Researcher: We start from a 73-residue helical minibinder against a head-tail adaptor protein.

The target sequence is: MNTRKMTERITFFSKTGKQNEDGETIEPISTDVYSCWAEVSGMTVRDFKTLSGLETGKDTKVFVIRYHPKPPFDNSMYIRFRGTDYKITEIHVDHADKEYISVKAITI

The starting design is: GPTLAELKQRVDQVYDDYLRKVREAEARGAGNAELREIRYGMYDAVDALAEQAANEREKEEVLARLKGRYLAQ

Here is the predicted structure of the unmutated complex.
């Protein structure tokens, strides 16, 4: 039986900031959007090597969560996992089998 | 509203019900889609219990109760 165990808890959140007269963000406000159970994995050594042409040692994770036809989150958002914030880089939705959503994110 | 102890007891009941449903479904030869629906139903029920907690600390304890049951298998 091929069942994923989603034993971790994650929170999707957005950041919105006020800007001063010069267009600079003064202080971003984080707003929690959606929390769910997730399976969490790190990138493999090979995957990290592929990304390291662009990376400075940042941690990349894949979060696998339940399928939603209209997910309440998007690529502009962040994930908090075990006290660490991650910026979403890619969302893959399994529209064909409707089993999972995979979210790739990197530490900030 | 319900006490933290009552909520944890209800998480145990939800999880036990989930295990029974999985066993019954597997005995019928159920496929991955049905087993997934049973699992998602359990997640929804526990999330609903967690939302009844009095504060964020107790909500985290309710969610942690499920994680503890799941890992103890």
């Amino acid at each position: 039986m091929n069942t994923r165990k989603m034993t971790e808890r994650i929170t999707f959140f957005s950041k919105t900031g006020k800007q001063n007269e010069d267009g600079e963000t003064i202080e971003p406000i984080s707003t929690d959007v959606y929390s769910c159970w997730a399976e969490v994995s790190g990138m493999t050594v090979r995957d990290f090597k592929t990304l390291s042409g662009l990376e400075t040692g940042k941690d990349t994770k894949v979060f696998v969560i339940r399928y939603h036809p209209k997910p309440p989150f998007d690529n502009s958002m962040y994930i908090r996992f075990r006290g660490t914030d991650y910026k979403i880089t890619e969302i893959h939705v399994d529209h064909a089998d409707k089993e999972y959503i995979s979210v790739k994110a990197i530490t900030i | 509203g319900p006490t933290l102890a009552e909520l944890k007891q209800r998480v145990d009941q939800v999880y036990d019900d989930y295990l029974r449903k999985v066993r019954e479904a597997e005995a019928r030869g159920a496929g991955n889609a049905e087993l997934r629906e049973i699992r998602y139903g359990m997640y929804d029920a526990v999330d609903a219990l967690a939302e009844q907690a009095a504060n964020e600390r107790e909500k985290e304890e309710v969610l942690a109760r499920l994680k503890g049951r799941y890992l103890a298998q």

How does it sit?

Modeller: Helix 2 of the binder, including Arg36, Arg39, Tyr43, Asp44 and Asp47, lies against the target's N-terminal loop and reaches target Glu99, Arg66, Arg9 and Trp37. Helix 3, including Leu63, Lys67 and Tyr70, meets target Lys5 and the target's strand residues Thr7, Glu8, Arg9 and Trp37. All structures and effects on binding here are computed, not measured. Each round makes one mutation in the best binder so far, the parent, and is compared with it.

Researcher: Could you tell me whether Leu63 to Phe makes this a weaker binder?

Modeller: It is predicted to be stronger, in fact, and becomes the parent. Both side chains rest against target Arg9 and Trp37. An aromatic ring probably suits their flat guanidinium and indole groups better than a branched leucine does.

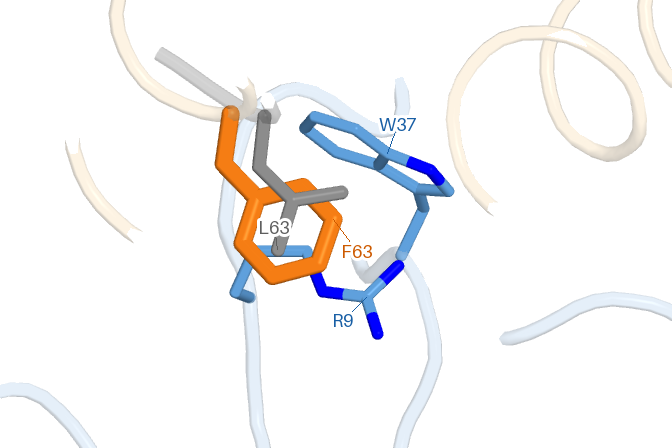
Leu63 to Phe beside target Arg9 and Trp37, with the old side chain in gray, the new one in orange and target residues in blue. Throughout, dashed lines are the polar contacts of just the one model drawn; some don't hold up in repeat predictions, and the text doesn't count them.

Researcher: If we introduce Asp47 to Leu, should we expect the binder to improve?

Modeller: No, expect a steep decline. Asp47 forms a salt bridge with target Arg9 and a hydrogen bond with target Trp37. Leucine can make neither, which may explain why this variant has no reliable modelled placement. The aspartate stays.

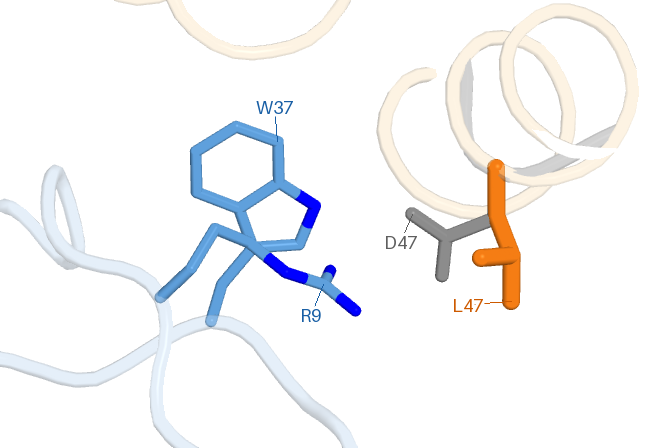
Asp47 to Leu, laid onto the parent's pose, with target Arg9 and Trp37.

Researcher: Does Asn32 to Asp sacrifice binding strength?

Modeller: No, predicted strength is about the same. Asn32, on helix 2, only grazes target Met1, and aspartate makes no lasting contact, so there seems little to lose. The parent is unchanged.

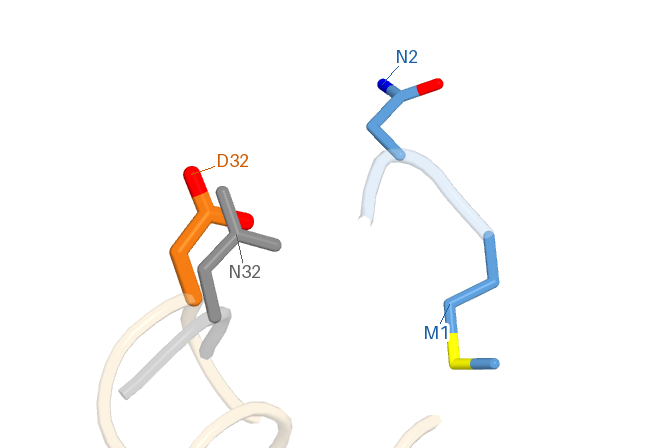
Asn32 to Asp, with target Met1 and Asn2.

Researcher: Is Tyr43 to Val expected to enhance or reduce affinity?

Modeller: It is expected to reduce it greatly. Tyr43 lies against target Met6 and Trp37 and hydrogen-bonds to that methionine's backbone. The valine variant cannot be placed with confidence, presumably because it lacks both the reach and the hydroxyl. Tyrosine remains.

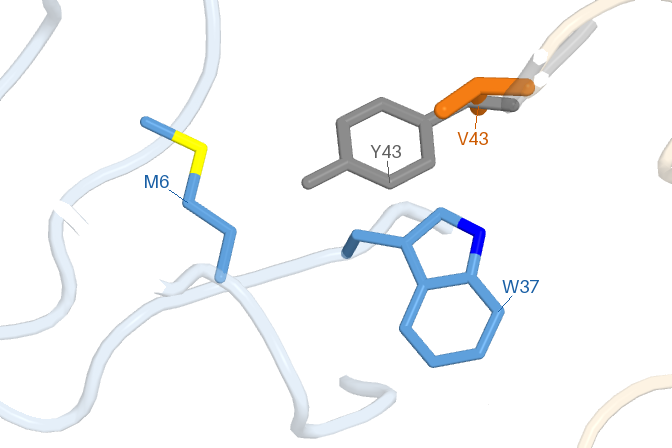
Tyr43 to Val, with target Met6 and Trp37.

Researcher: Tell me whether Tyr70 to Phe is favourable or unfavourable for binding.

Modeller: Highly favourable in the prediction, so Phe70 joins Phe63 in the parent. Either ring sits against target Lys5 and Thr7, while binder Arg39 gains a hydrogen bond to the backbone of target Thr3. Perhaps the hydroxyl is costly to shield from water without a partner, but the contacts do not fully explain so large a gain.

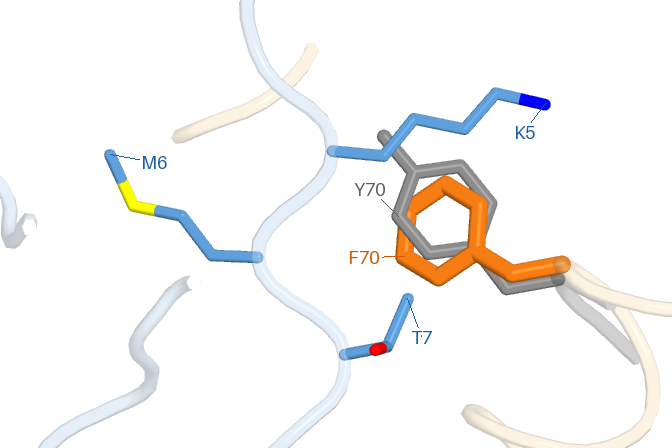
Tyr70 to Phe, with target Lys5, Met6 and Thr7.

Researcher: I wonder whether Tyr18 to Ile makes the binder weaker.

Modeller: Yes, it is modelled as weaker, so Tyr18 stays. Neither residue, on helix 1, steadily touches the target. Yet binder Arg39 loses its hydrogen bonds to the backbone of target Thr3 and Arg4, and binder Lys67 loses contact with target Thr7. The tyrosine may help position the binding helices.

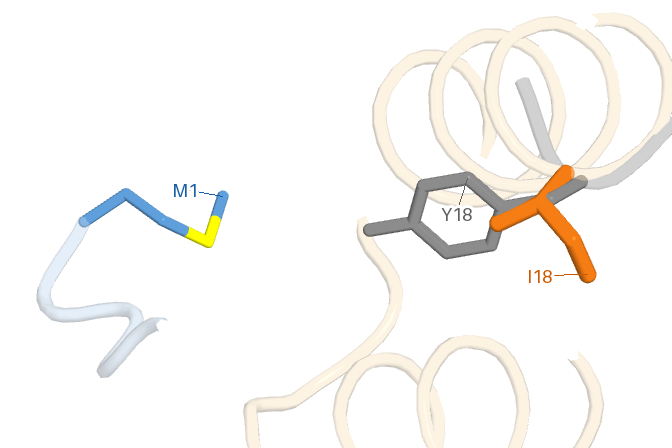
Tyr18 to Ile, with target Met1.

Researcher: With Arg39 to Gln, should we expect an improvement?

Modeller: Yes, improvement is expected, and Gln39 is carried forward. Arginine hydrogen-bonds to target Thr3 and to the backbone of target Thr3 and Arg4, and leans on target Lys5. Glutamine keeps just the bonds to the Thr3 side chain and Arg4 backbone. The benefit may come from removing a positive charge beside the target's Arg4 and Lys5.

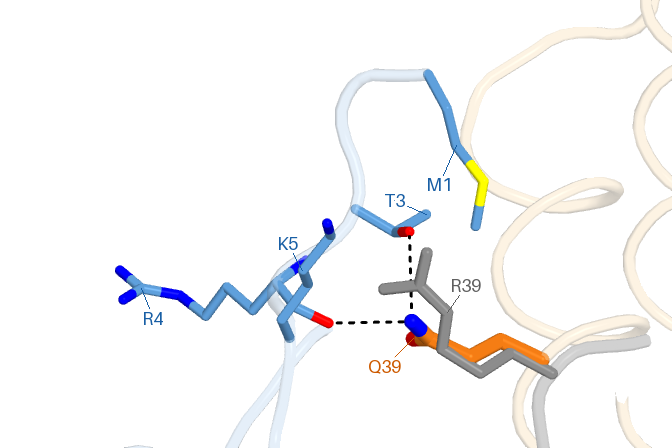
Arg39 to Gln, with target Met1, Thr3, Arg4 and Lys5.

Researcher: Does Tyr43 to Gln give up binding strength?

Modeller: Yes, predicted strength falls, and the parent keeps tyrosine. Glutamine still bonds to the backbone of target Met6 and touches target Trp37, but no longer packs against the methionine. Binder Tyr40 also loses its bond to the backbone of target Glu99, though binder Leu71 now meets target Thr7. Taken with valine, this suggests that both the hydrogen bond and the ring matter.

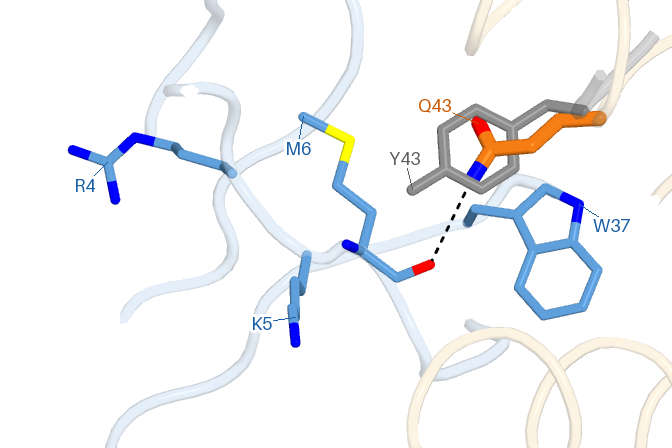
Tyr43 to Gln, with target Arg4, Lys5, Met6 and Trp37.

Researcher: Is Gln39 to Tyr likely to be affinity-enhancing or affinity-reducing?

Modeller: It is expected to be reducing, so Gln39 stays. Tyrosine retains the bond to the backbone of target Arg4 and spreads over target Met1, Thr3, Met6 and Tyr100, but gives up the hydrogen bond to that threonine. Binder Asn32 and Phe70 gain hydrogen bonds to target Met1 and Lys5, respectively. Meanwhile, binder Arg36 leaves target Glu99 and Tyr100 for target Met1. The bulky ring may displace a neighbour worth more than the added contacts.

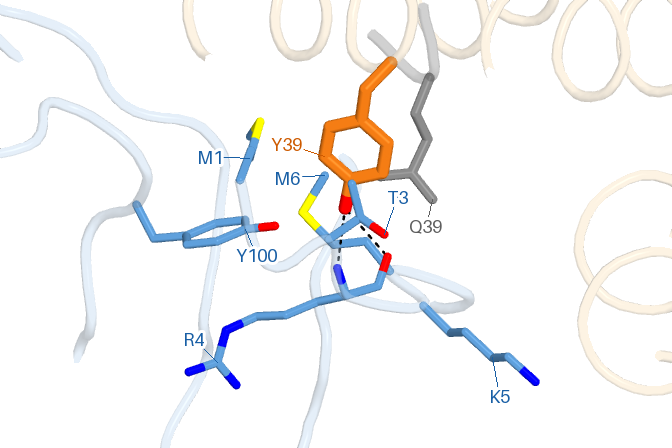
Gln39 to Tyr, with target Met1, Thr3, Arg4, Lys5, Met6 and Tyr100.

Researcher: Is Val22 to Ala favourable or unfavourable?

Modeller: Neither; it looks neutral in the prediction, and the parent stands. Val22, on helix 1, has no persistent target contact. In the variant, binder Ala22 and Glu26 both touch target Met1, apparently with little net benefit.

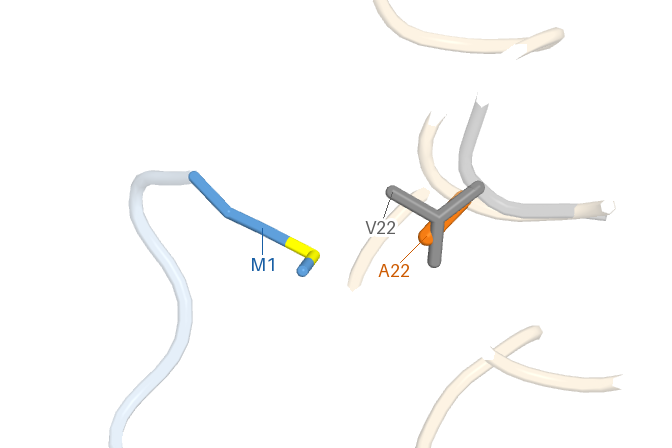
Val22 to Ala, with target Met1.

Researcher: Might Asp44 to Pro make this a weaker binder?

Modeller: Yes, a far weaker one is predicted, so Asp44 is kept. Its salt bridge with target Arg66 gives way to a glancing touch. Proline also lacks the backbone hydrogen that a helix needs, so lost charge and a distorted helix 2 could both contribute.

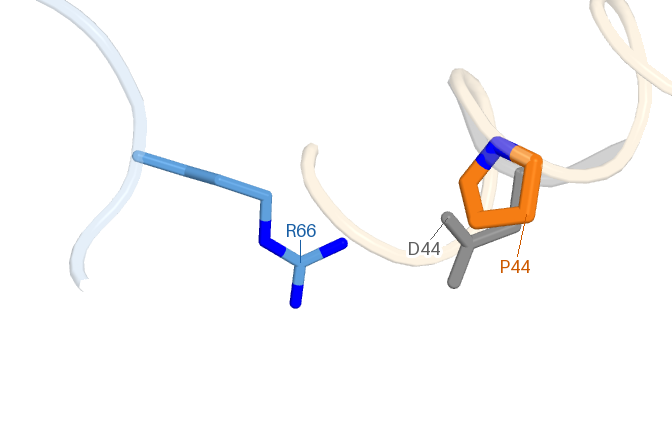
Asp44 to Pro, with target Arg66.

Researcher: If we introduce Arg36 to Ala, should the binder improve?

Modeller: No, expect a large decline. Arg36 stretches across target Thr3, Glu99 and Tyr100, whereas alanine scarcely reaches the threonine. Length probably matters, and positive charge near the glutamate may help too. Arginine stays.

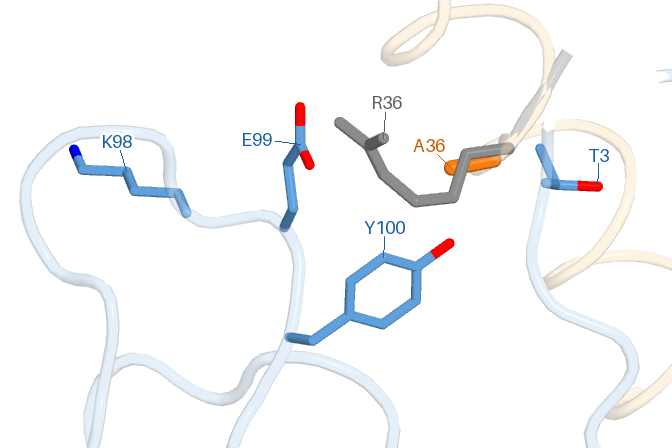
Arg36 to Ala, with target Thr3, Lys98, Glu99 and Tyr100.

Researcher: Does Phe70 to Gly sacrifice binding strength?

Modeller: Yes, a great deal is predicted to be lost, and Phe70 remains. Glycine makes a backbone hydrogen bond to target Lys5, but nothing replaces the ring against target Lys5 and Thr7. Its flexibility may also loosen helix 3.

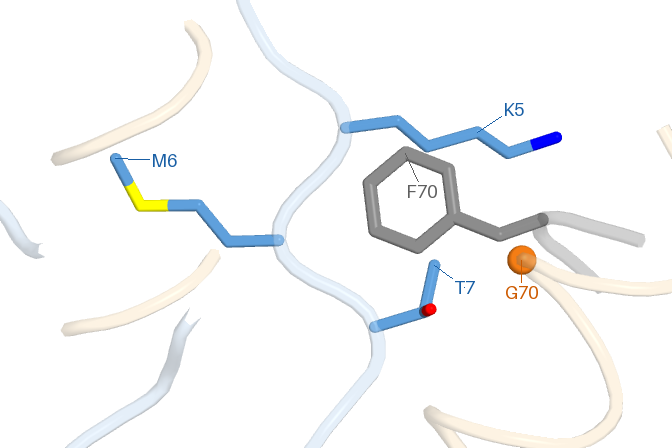
Phe70 to Gly, with target Lys5, Met6 and Thr7.

Researcher: Should Lys67 to Leu enhance affinity or reduce it?

Modeller: A sharp reduction is expected, so lysine is retained. Lys67 forms a salt bridge with target Glu8, although it lies near the like charge of target Arg82. Leucine removes both interactions and rests on target Thr7, while binder Asn32 picks up target Asn2. The bridge seems to outweigh the repulsion.

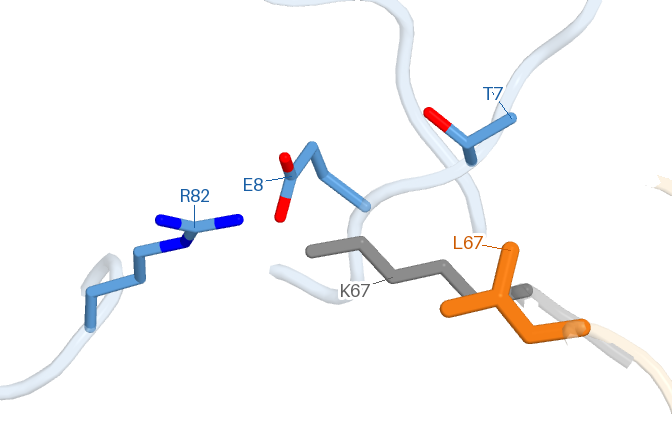
Lys67 to Leu, with target Thr7, Glu8 and Arg82.

Researcher: Would you call Phe63 to Glu favourable or unfavourable?

Modeller: Unfavourable, as computed, and Phe63 stays. Glutamate still lies against target Arg9 and Trp37 and even adds a salt bridge to the arginine. That probably cannot repay the loss of the ring and the cost of partly burying a charge.

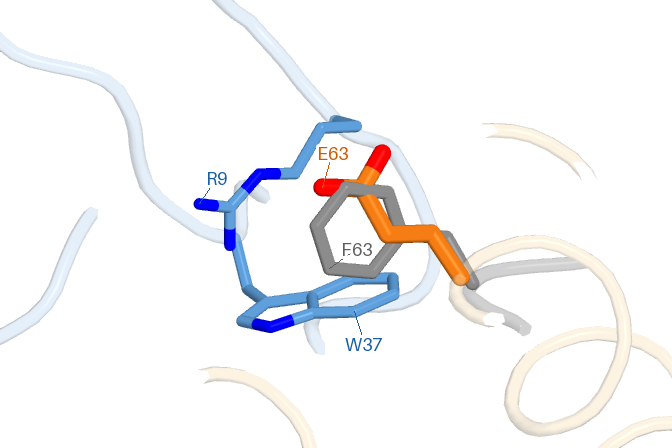
Phe63 to Glu, with target Arg9 and Trp37.

Researcher: Can you say whether Arg36 to Ser weakens the binder?

Modeller: Yes, it is modelled as much weaker, leaving the parent unchanged. Serine only brushes target Thr3 and loses arginine's contacts with target Glu99 and Tyr100. As with alanine, it appears too short, and being polar does not rescue it.

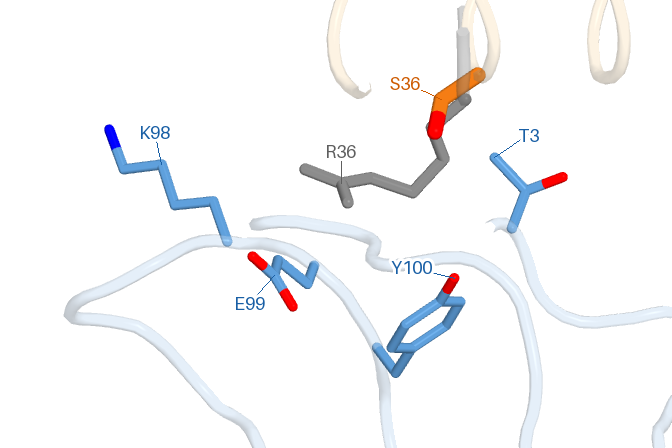
Arg36 to Ser, with target Thr3, Lys98, Glu99 and Tyr100.

Researcher: Should we expect Phe63 to Leu to improve the binder?

Modeller: No, expect a decline, so Phe63 is kept. Restoring the starting leucine preserves contact with target Arg9 and Trp37. The ring's apparent advantage from the first round thus holds with Gln39 and Phe70 present.

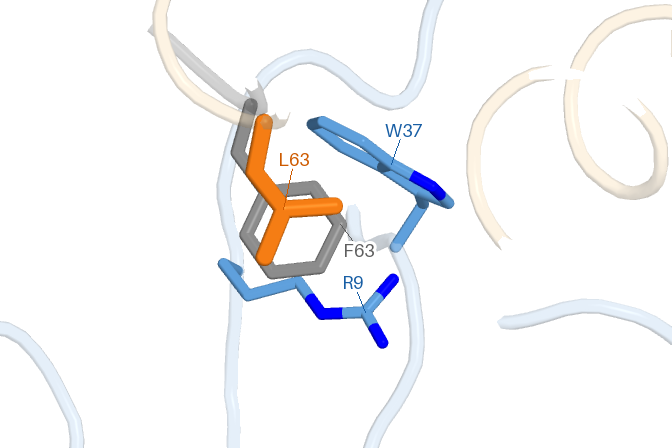
Phe63 to Leu, with target Arg9 and Trp37.

Researcher: Does Asp47 to Tyr cost binding strength?

Modeller: Yes, the predicted cost is severe, and aspartate stays. As with leucine, no dependable pose emerges, so the new contacts are unknown. Tyrosine can hydrogen-bond but is bulky and uncharged, suggesting that target Arg9 and Trp37 favour a compact carboxylate here.

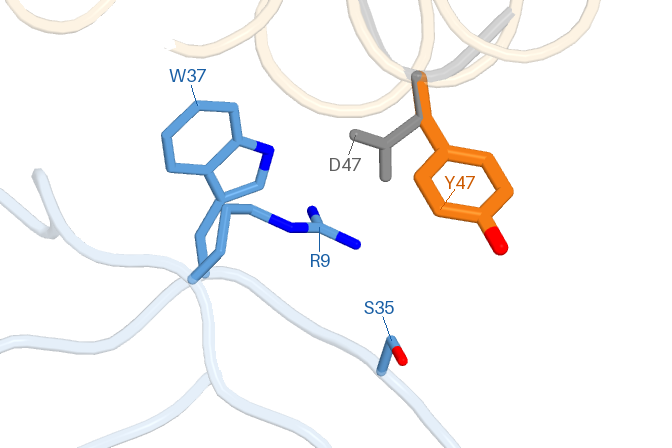
Asp47 to Tyr, laid onto the parent's pose, with target Arg9, Ser35 and Trp37.

Researcher: Which design ranks best overall?

Modeller: The one carrying Leu63 to Phe, Tyr70 to Phe and Arg39 to Gln. It is predicted to bind far better than the start, with a confidently modelled interface.

Its sequence is: GPTLAELKQRVDQVYDDYLRKVREAEARGAGNAELREIQYGMYDAVDALAEQAANEREKEEVFARLKGRFLAQ

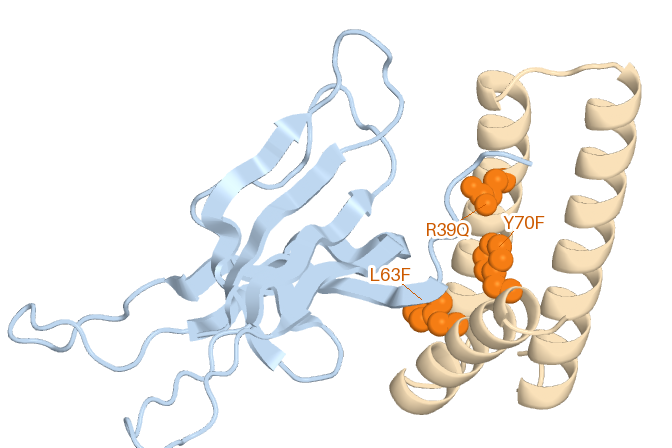
The whole final complex, with the target pale blue, the binder pale orange and the side chains that differ from the start as orange spheres.

Researcher: What does this target want from a binder?

Modeller: The predictions favour aromatic packing flanked by matched charges. On the binder, that means Tyr43 against target Met6 and Trp37, Phe63 against target Arg9 and Trp37, and Phe70, without a hydroxyl, against target Lys5 and Thr7. Binder Asp47 pairs with target Arg9, and binder Lys67 with target Glu8. Binder Asp44 pairs with target Arg66, though proline alone cannot show what that charge is worth.

Along the target's loops, the predictions favour a long arginine at binder position 36 and a neutral, hydrogen-bonding glutamine at 39, with binder Tyr18 possibly giving indirect support. Binder positions 22 and 32 tolerate the mutations tried. The predictions argue against short side chains at 36, loss of the rings at 43, 63 or 70, uncharged replacements at 47 or 67, a bulky ring at 39, and proline at 44.